# Mutations in an antibody Fv against an Anoxybacillus iron-sulfur cluster biosynthesis family protein

Target: MIITNEAKEALKEILKEYGKTGIRFSAADNTPVALSLDAPEATDRVEIINGIQVAMDEQALVLLEQVTLDVEETEEGLQLVLVGG

Starting Fv (heavy chain H:, light chain L:, each numbered sequentially; unprefixed residues are the target's): VH: QVQLQESGPGLVKPSETLSLTCTVSGFSIRGSYWSWIRQPPGKGLEWIGYIHSSGRTNFHSPLKSRVTISVDTSKNQFSLKLSSVTAADTAVYYCAKIGFLLFIGGPPANYFDYWGQGTLVTVSS VL: DIQMTQSPSSLSASVGDRVTITCRASENIGYTLAWYQQKQGKAPKLLLYAVDKLADGVPSRFSGSGSGTDYTLTISSLQPEDFATYFCQHSDYGTFTFGQGTKLEIK

The two are predicted to dock like this:
């Protein structure tokens, strides 16, 4: 997984606002992955990616291998987006 | 530069199995979704199915009972088998890579960002 | 399953014309729509994804718009190389559906 510099800056602001230290990805049924600010679980793979602590469950780790976390500017402001492949 | 190349027999007899291989270069097959699409001569596009290198699959419902898609990560290839072919299966067969864009909290927008050149398979006695 | 209906099925236009091709979904599909160009005897090529996002290397004369069930592909100034068949496509993580295509002929 790649995190862009733009996504890193957006994530730093989000993590500061909610008093959290990192992000967590988990597999979900109706979307490739889900993003939360929950603490890592015992079986997660935890990595530092572009200065951001990222926890991934076993399925998310495989699904995110070829994925970039970026931002997209919208009318409502910057939104986090995953771009695969 | 991502490149896909279809290979396999261009002529298949009725009732036999159509078998194609897609070779991927310039990109690892791991961590992505890969698809087969076909186009009968002079007709539109029909999605056949996909595979993720993790083993996740889905198939176009009318074809599902006759379709097998497999991946060989060591060769950077994926393949199609279509059993019990008829003249209706005569088409240009494409392999393609599935790209996606997912806003957090939204549905994925999936699309075919890279295509092979296509290979014509004719079903004839 | 969701059906994608394109219109017109064919059209002819002159170089420099503004061309609009429409795609109608049988239900609300949000941003889950892509457009492809296919020249005679060649593979389809991605033009636009997520309604309005231009694929790499695609000229800026191509644009997309729409929401809900009604979507459009626009070519702002038609060029001779734009002679092709155009397809829309919807997807979710389960299935893929193409429109039946629109053939564009250059006068």

All structures and binding effects were computed rather than measured, and may be mistaken.

## Round 1: H:F100K

H:F100 in CDR-H3 lay against V67, L82 and G84, with a backbone hydrogen bond to G84. Its mutation to lysine was predicted to weaken binding greatly, so the starting Fv remained the working design. No reliable pose emerged; a charge probably suited this nonpolar patch poorly.

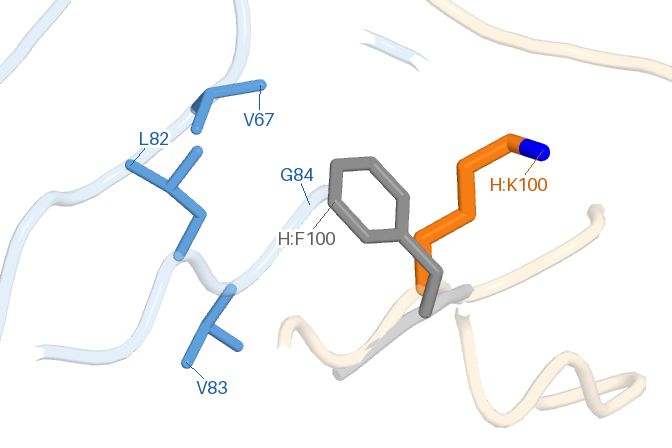
H:F100K overlaid on the earlier pose near V67 and L82–G84, with the old side chain gray, the new orange and target residues blue. Throughout, dashed lines are the polar contacts of just the one model drawn; the discussion ignores those that don't recur across predictions.

## Round 2: H:F27Y/H:Y33L

In CDR-H1, H:F27 rested on Q66 and H:Y33 grazed L63. In the H:F27Y/H:Y33L variant, the predicted interaction was much weakened, and both mutations were dropped. The complex could not be modelled with confidence, and neither mutation could be singled out.

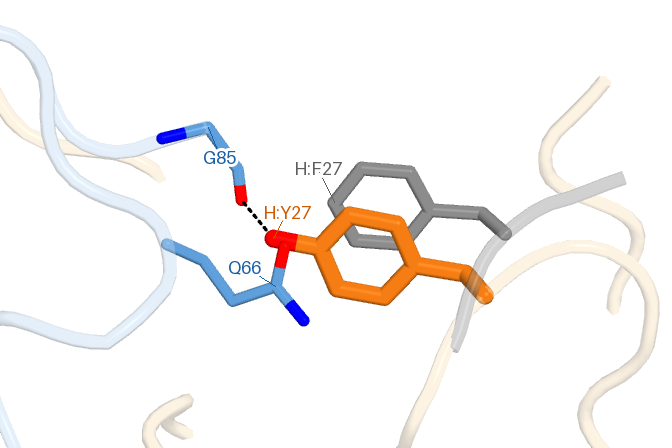
H:F27Y near Q66 and G85.

## Round 3: L:Y93D

L:Y93 in CDR-L3 contacted the target loop at N30. L:Y93D appeared inconsequential for predicted binding and was not kept. Aspartate only brushed N30, suggesting that the tyrosine's contact had contributed little.

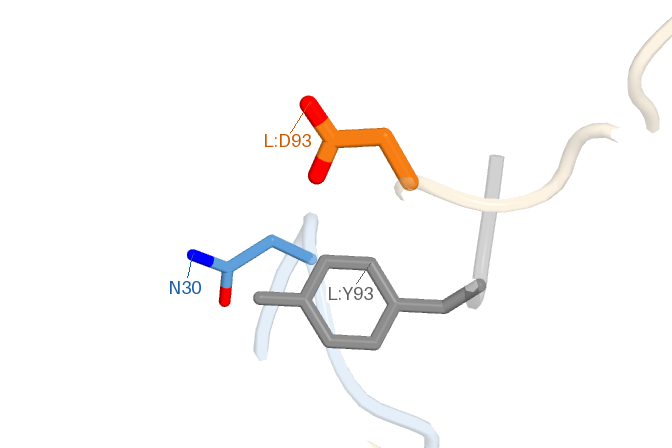
L:Y93D near N30, with the old binder overlaid on the new pose.

## Round 4: H:F100Y/L:Y93W

H:F100 contacted V67, L82 and G84, and L:Y93 contacted N30. Predicted affinity after H:F100Y/L:Y93W improved greatly, making this the working design.

H:Y100 kept the G84 contact and backbone bond but exchanged V67 and L82 for P32, while the broader L:W93 covered N30, T31 and P32. H:Y33 gained packing and a backbone-directed hydrogen bond at P32, and H:S54 reached V62; the H:F27–Q66 and H:I104–L82 contacts disappeared. Enclosing P32 with aromatic rings, which pack well against proline, plausibly explained the gain, although the mutations' separate shares were unknown.

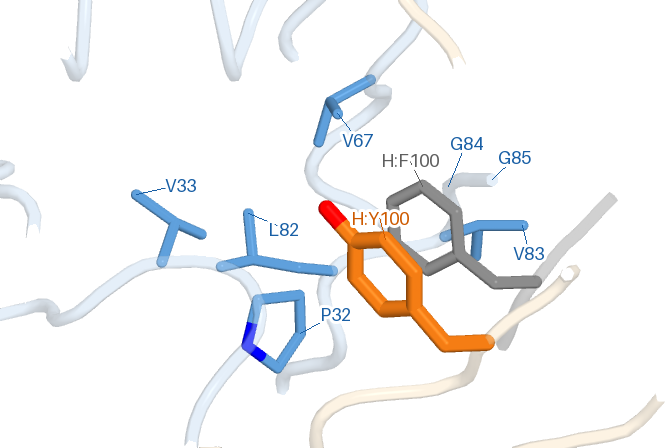
H:F100Y near P32, V33, V67 and L82–G85.

## Round 5: H:F103L/L:D92G

H:F103 in CDR-H3 lay on the strand residues E72 and V81, and L:D92 in CDR-L3 skimmed N30. Together, the two mutations were predicted to weaken binding greatly and were discarded. H:L103 retained both partners, L:G92 had no stable contact, and H:L102 lost V33. These small changes did not readily explain the result.

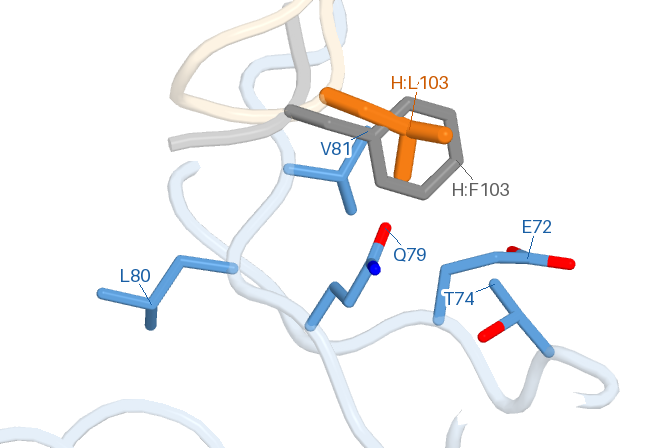
H:F103L near E72, T74 and Q79–V81.

## Round 6: L:G94K

L:G94 in CDR-L3 made only marginal contact with N30. In the L:G94K variant, the predicted interaction was essentially preserved, and the working design stayed unchanged. Lysine reached D29 and N30, and L:W93 hydrogen-bonded to the T31 backbone. The loss of H:L101–V83 and H:L102–V33 contacts may have offset these additions.

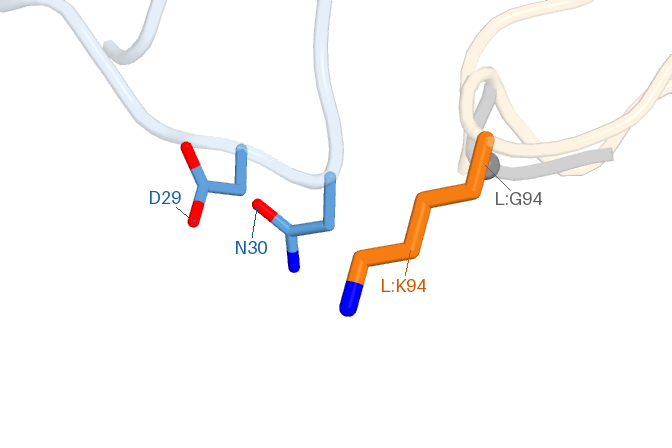
L:G94K near D29 and N30.

## Round 7: H:L102V

H:L102 in CDR-H3 contacted V33 and L82 and paired with the L82 backbone. H:L102V appeared detrimental to predicted binding and was rejected. Valine kept both L82 interactions but lost V33, while H:Y33 left P32 and H:R56 lost its bond to T31. Leucine's extra length probably helped hold the target loop against the binder.

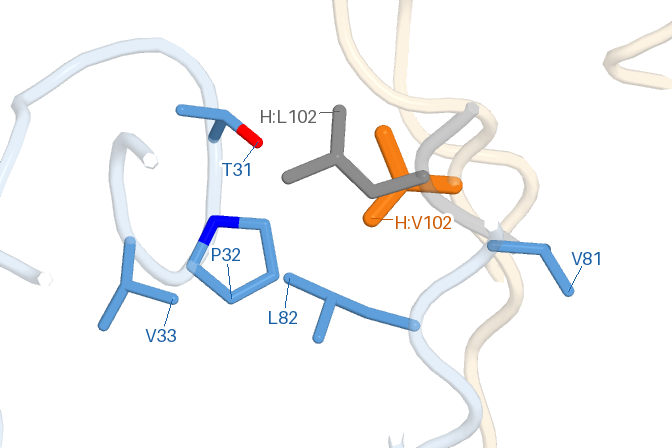
H:L102V near T31–V33, V81 and L82.

## Round 8: L:D92A

L:D92 lay just within reach of N30. Computed affinity after L:D92A fell sharply, and aspartate was retained. Alanine made no lasting contact, and H:L101 and H:L102 lost V83 and V33, respectively. The neutral round 6 had shown the same two losses, so contacts did not explain the drop. The aspartate may have supported the binder's own loop structure, and its removal could also have accounted for round 5.

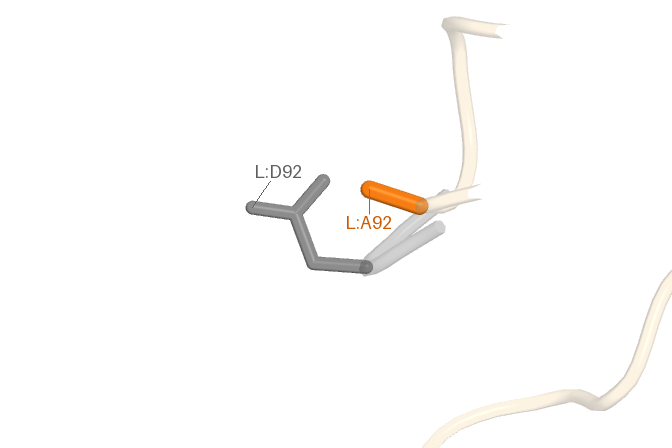
L:D92A, with no target residue near enough to be drawn.

## Round 9: H:R56S/H:Y100F

H:R56 in CDR-H2 hydrogen-bonded to the backbone of A28, T31 and P32 and lay against L63; H:Y100 contacted P32 and G84. The paired mutations were predicted to weaken binding greatly and were not adopted.

H:S56 had no persistent contact. H:F100 kept G84 but shifted from P32 to V67, and H:Y33 also left P32. New contacts at Q66 and G85 evidently did not compensate for the loosened hold on the loop, to which either mutation could have contributed.

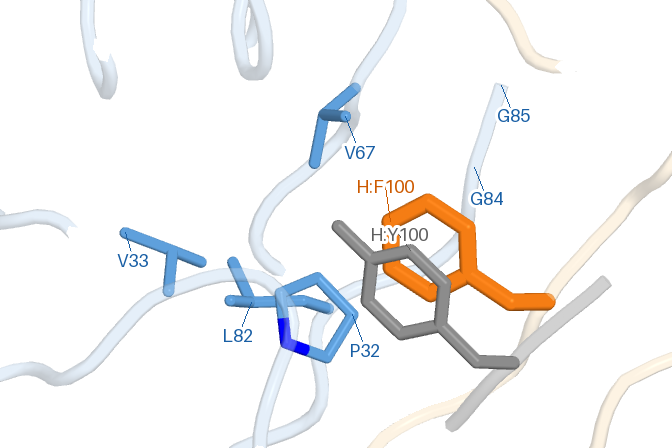
H:Y100F near P32, V33, V67, L82, G84 and G85.

## Round 10: H:R56T

This round changed only H:R56, the partner of A28, T31, P32 and L63. In the H:R56T variant, the modelled interaction was weakened, so arginine stayed. Threonine made no stable contact, and H:Y33 again lost P32. Like serine, it was probably too short to replace a guanidinium group donating hydrogen bonds to several backbone carbonyls.

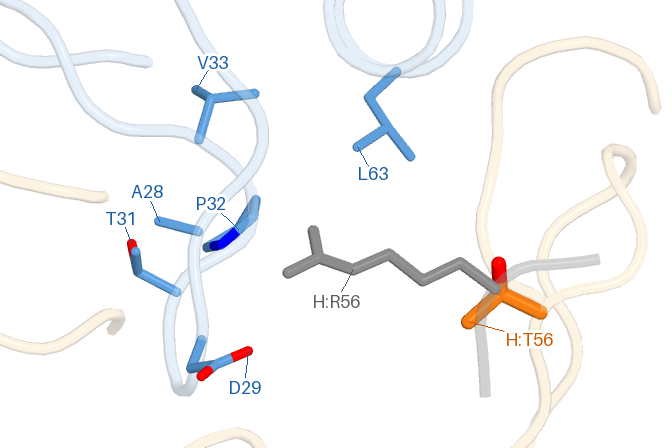
H:R56T near A28, D29, T31–V33 and L63.

## Round 11: H:Y33G

H:Y33 lay between P32 and the helical L63, hydrogen-bonding to the P32 backbone. H:Y33G appeared highly detrimental to predicted binding and was discarded. Glycine offered no stable contact, H:R56 exchanged its bonds to T31 and P32 for one to D29, and H:H52 lost V62. The ring had probably both bridged loop and helix and positioned its neighbors.

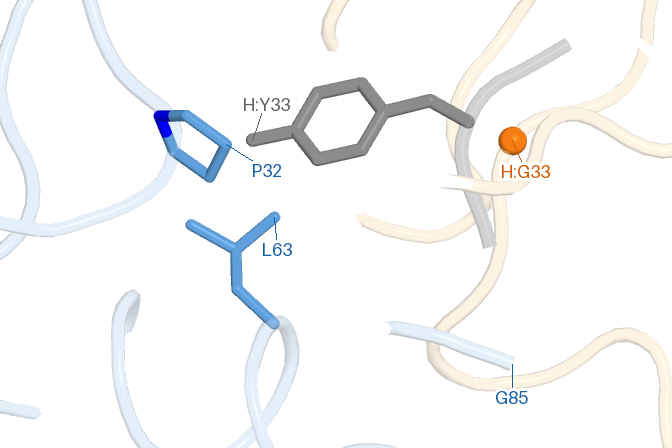
H:Y33G near P32, L63 and G85.

## Round 12: H:F103Y

H:F103 rested on E72 and V81. Predicted affinity after H:F103Y improved, and the mutation joined the working design. Tyrosine kept both contacts, reached Q79 and hydrogen-bonded to E72. Its hydroxyl likely supplied a partner for the carboxylate without sacrificing ring packing.

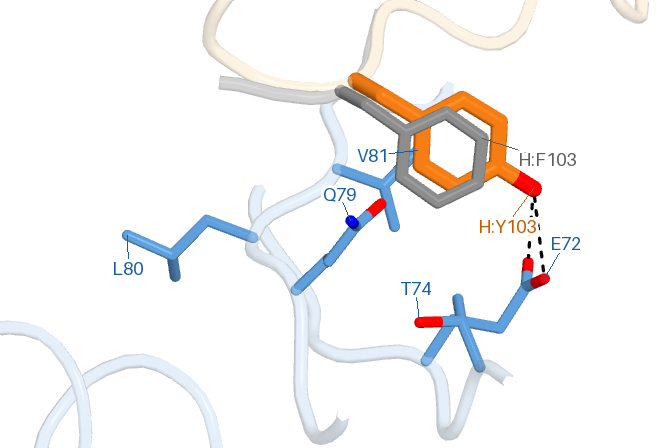
H:F103Y near E72, T74 and Q79–V81.

## Round 13: H:S32F/H:I98V

H:S32 in CDR-H1 grazed Q66, and H:I98 in CDR-H3 grazed the C-terminal G85. The two mutations together were predicted to strengthen binding and were carried forward. H:F32 lay against Q66 and G85, whereas H:V98 remained peripheral. The added ring surface was a plausible cause, but neither mutation was tested alone.

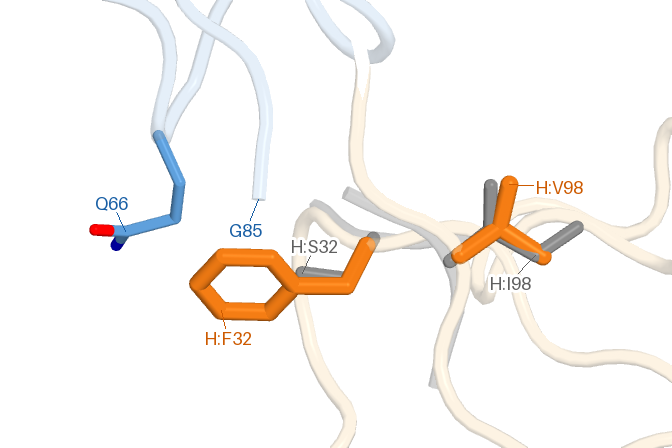
H:S32F/H:I98V near Q66 and G85.

## Round 14: H:G31L/H:Y103R

H:G31 in CDR-H1 brushed E65 and Q66; H:Y103 contacted V81 and hydrogen-bonded to E72. In the H:G31L/H:Y103R variant, the predicted interaction was greatly weakened, and both were rejected.

H:L31 packed against E65 and Q66, and H:R103 formed a salt bridge with E72 while contacting T74, Q79 and V81. However, the H:R30–E65, H:S54–V62 and H:L102–V33 packing was lost. Either replacing a flexible glycine or removing the ring might have disturbed the fit.

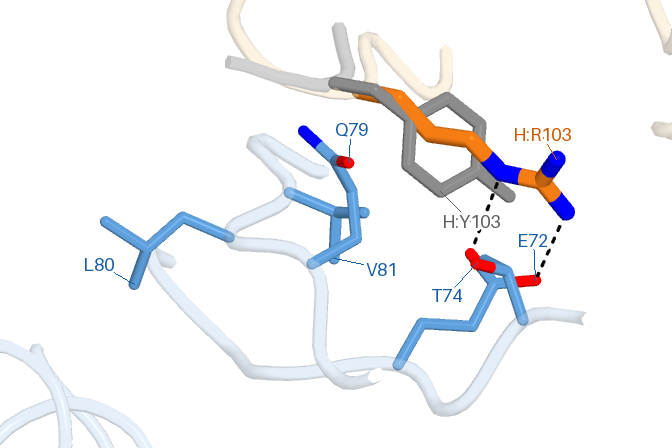
H:Y103R near E72, T74 and Q79–V81.

## Round 15: L:W93T

L:W93 spanned N30, T31 and P32. L:W93T appeared detrimental to computed binding, so tryptophan stayed. Threonine reached only N30, H:Y33 lost P32 and H:S54 lost V62. Tyrosine and aspartate had likewise reached only N30 and had performed alike, suggesting that the indole's value lay in extending to T31 and P32.

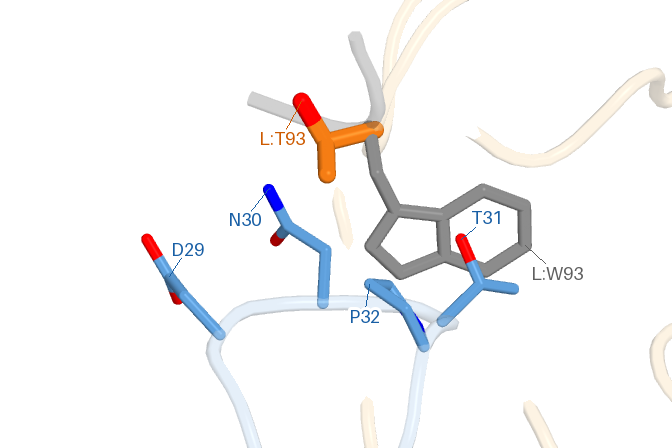
L:W93T near D29–P32.

## Round 16: H:Y33F/H:S54N

H:Y33 contacted P32 and L63 and hydrogen-bonded to the P32 backbone; H:S54 in CDR-H2 touched V62. Predicted affinity after H:Y33F/H:S54N was greatly reduced, and the pair was dropped. H:F33 retained only L63, H:N54 scarcely reached V62, and the H:H52–L63 and H:R56–A28 interactions vanished. The missing hydroxyl was a plausible cause, though the bulkier asparagine could also have interfered.

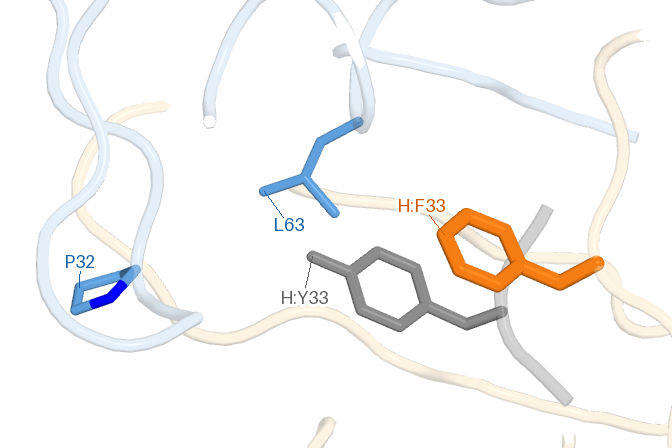
H:Y33F near P32 and L63.

## Round 17: H:F32Y

H:F32 lay against Q66 and G85. Its mutation to tyrosine was predicted to leave binding about as it was, and phenylalanine was kept. H:Y32 preserved both contacts and hydrogen-bonded to Q66, while H:R30 lost packing against E65. The new bond may have merely replaced one to water.

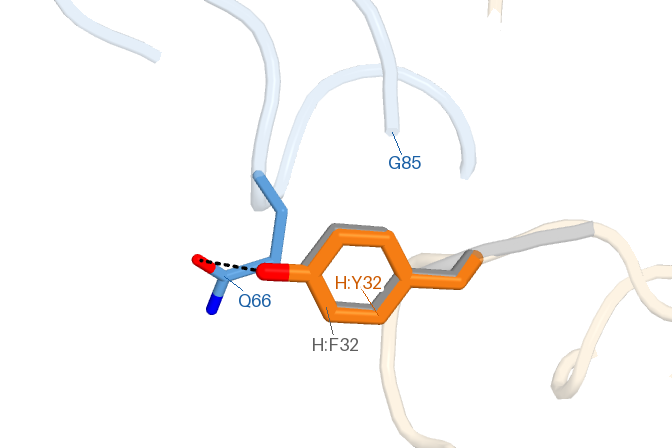
H:F32Y near Q66 and G85.

## Final design and target preferences

The best design, from round 13, carried H:S32F/H:I98V/H:F100Y/H:F103Y/L:Y93W. It had a confidently modelled interface and was predicted to bind much better than the starting Fv.

Final Fv: VH: QVQLQESGPGLVKPSETLSLTCTVSGFSIRGFYWSWIRQPPGKGLEWIGYIHSSGRTNFHSPLKSRVTISVDTSKNQFSLKLSSVTAADTAVYYCAKVGYLLYIGGPPANYFDYWGQGTLVTVSS VL: DIQMTQSPSSLSASVGDRVTITCRASENIGYTLAWYQQKQGKAPKLLLYAVDKLADGVPSRFSGSGSGTDYTLTISSLQPEDFATYFCQHSDWGTFTFGQGTKLEIK

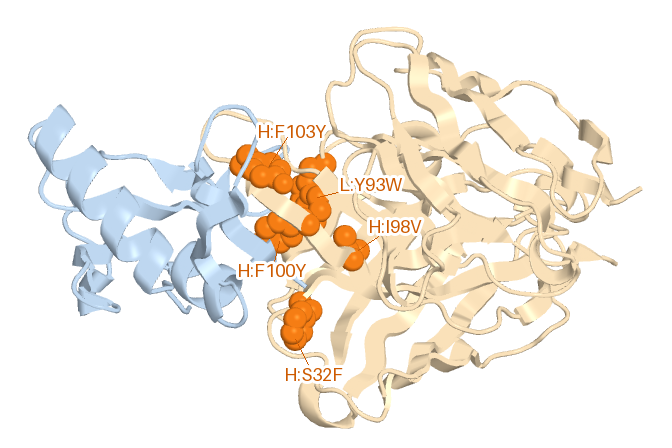
The final complex, with the target pale blue, the binder pale orange and side chains differing from the start as orange spheres.

The predictions favored a CDR-H3 that paired with the target strand through backbone bonds from H:Y100, H:L102 and H:I104 to G84, L82 and L80. Along it, they favored an aromatic at H:100, leucine at H:102 to reach V33, and tyrosine at H:103 to combine V81 packing with a bond to E72.

At the target's A28–V33 segment, they favored H:Y33, H:Y100 and L:W93 around P32, with H:Y33 and the long H:R56 donating hydrogen bonds to the backbone. Either phenylalanine or tyrosine at H:32 suited Q66 and G85. Salt bridges from H:R30 to E65 and L:K53 to E72 were present in both the starting and final models but were not tested.

The predictions disfavored lysine at H:100, smaller residues at H:33, H:56, H:102 or L:W93, and removal of L:D92 despite its minimal contact. Added contacts brought no predicted gain when existing ones were lost in exchange.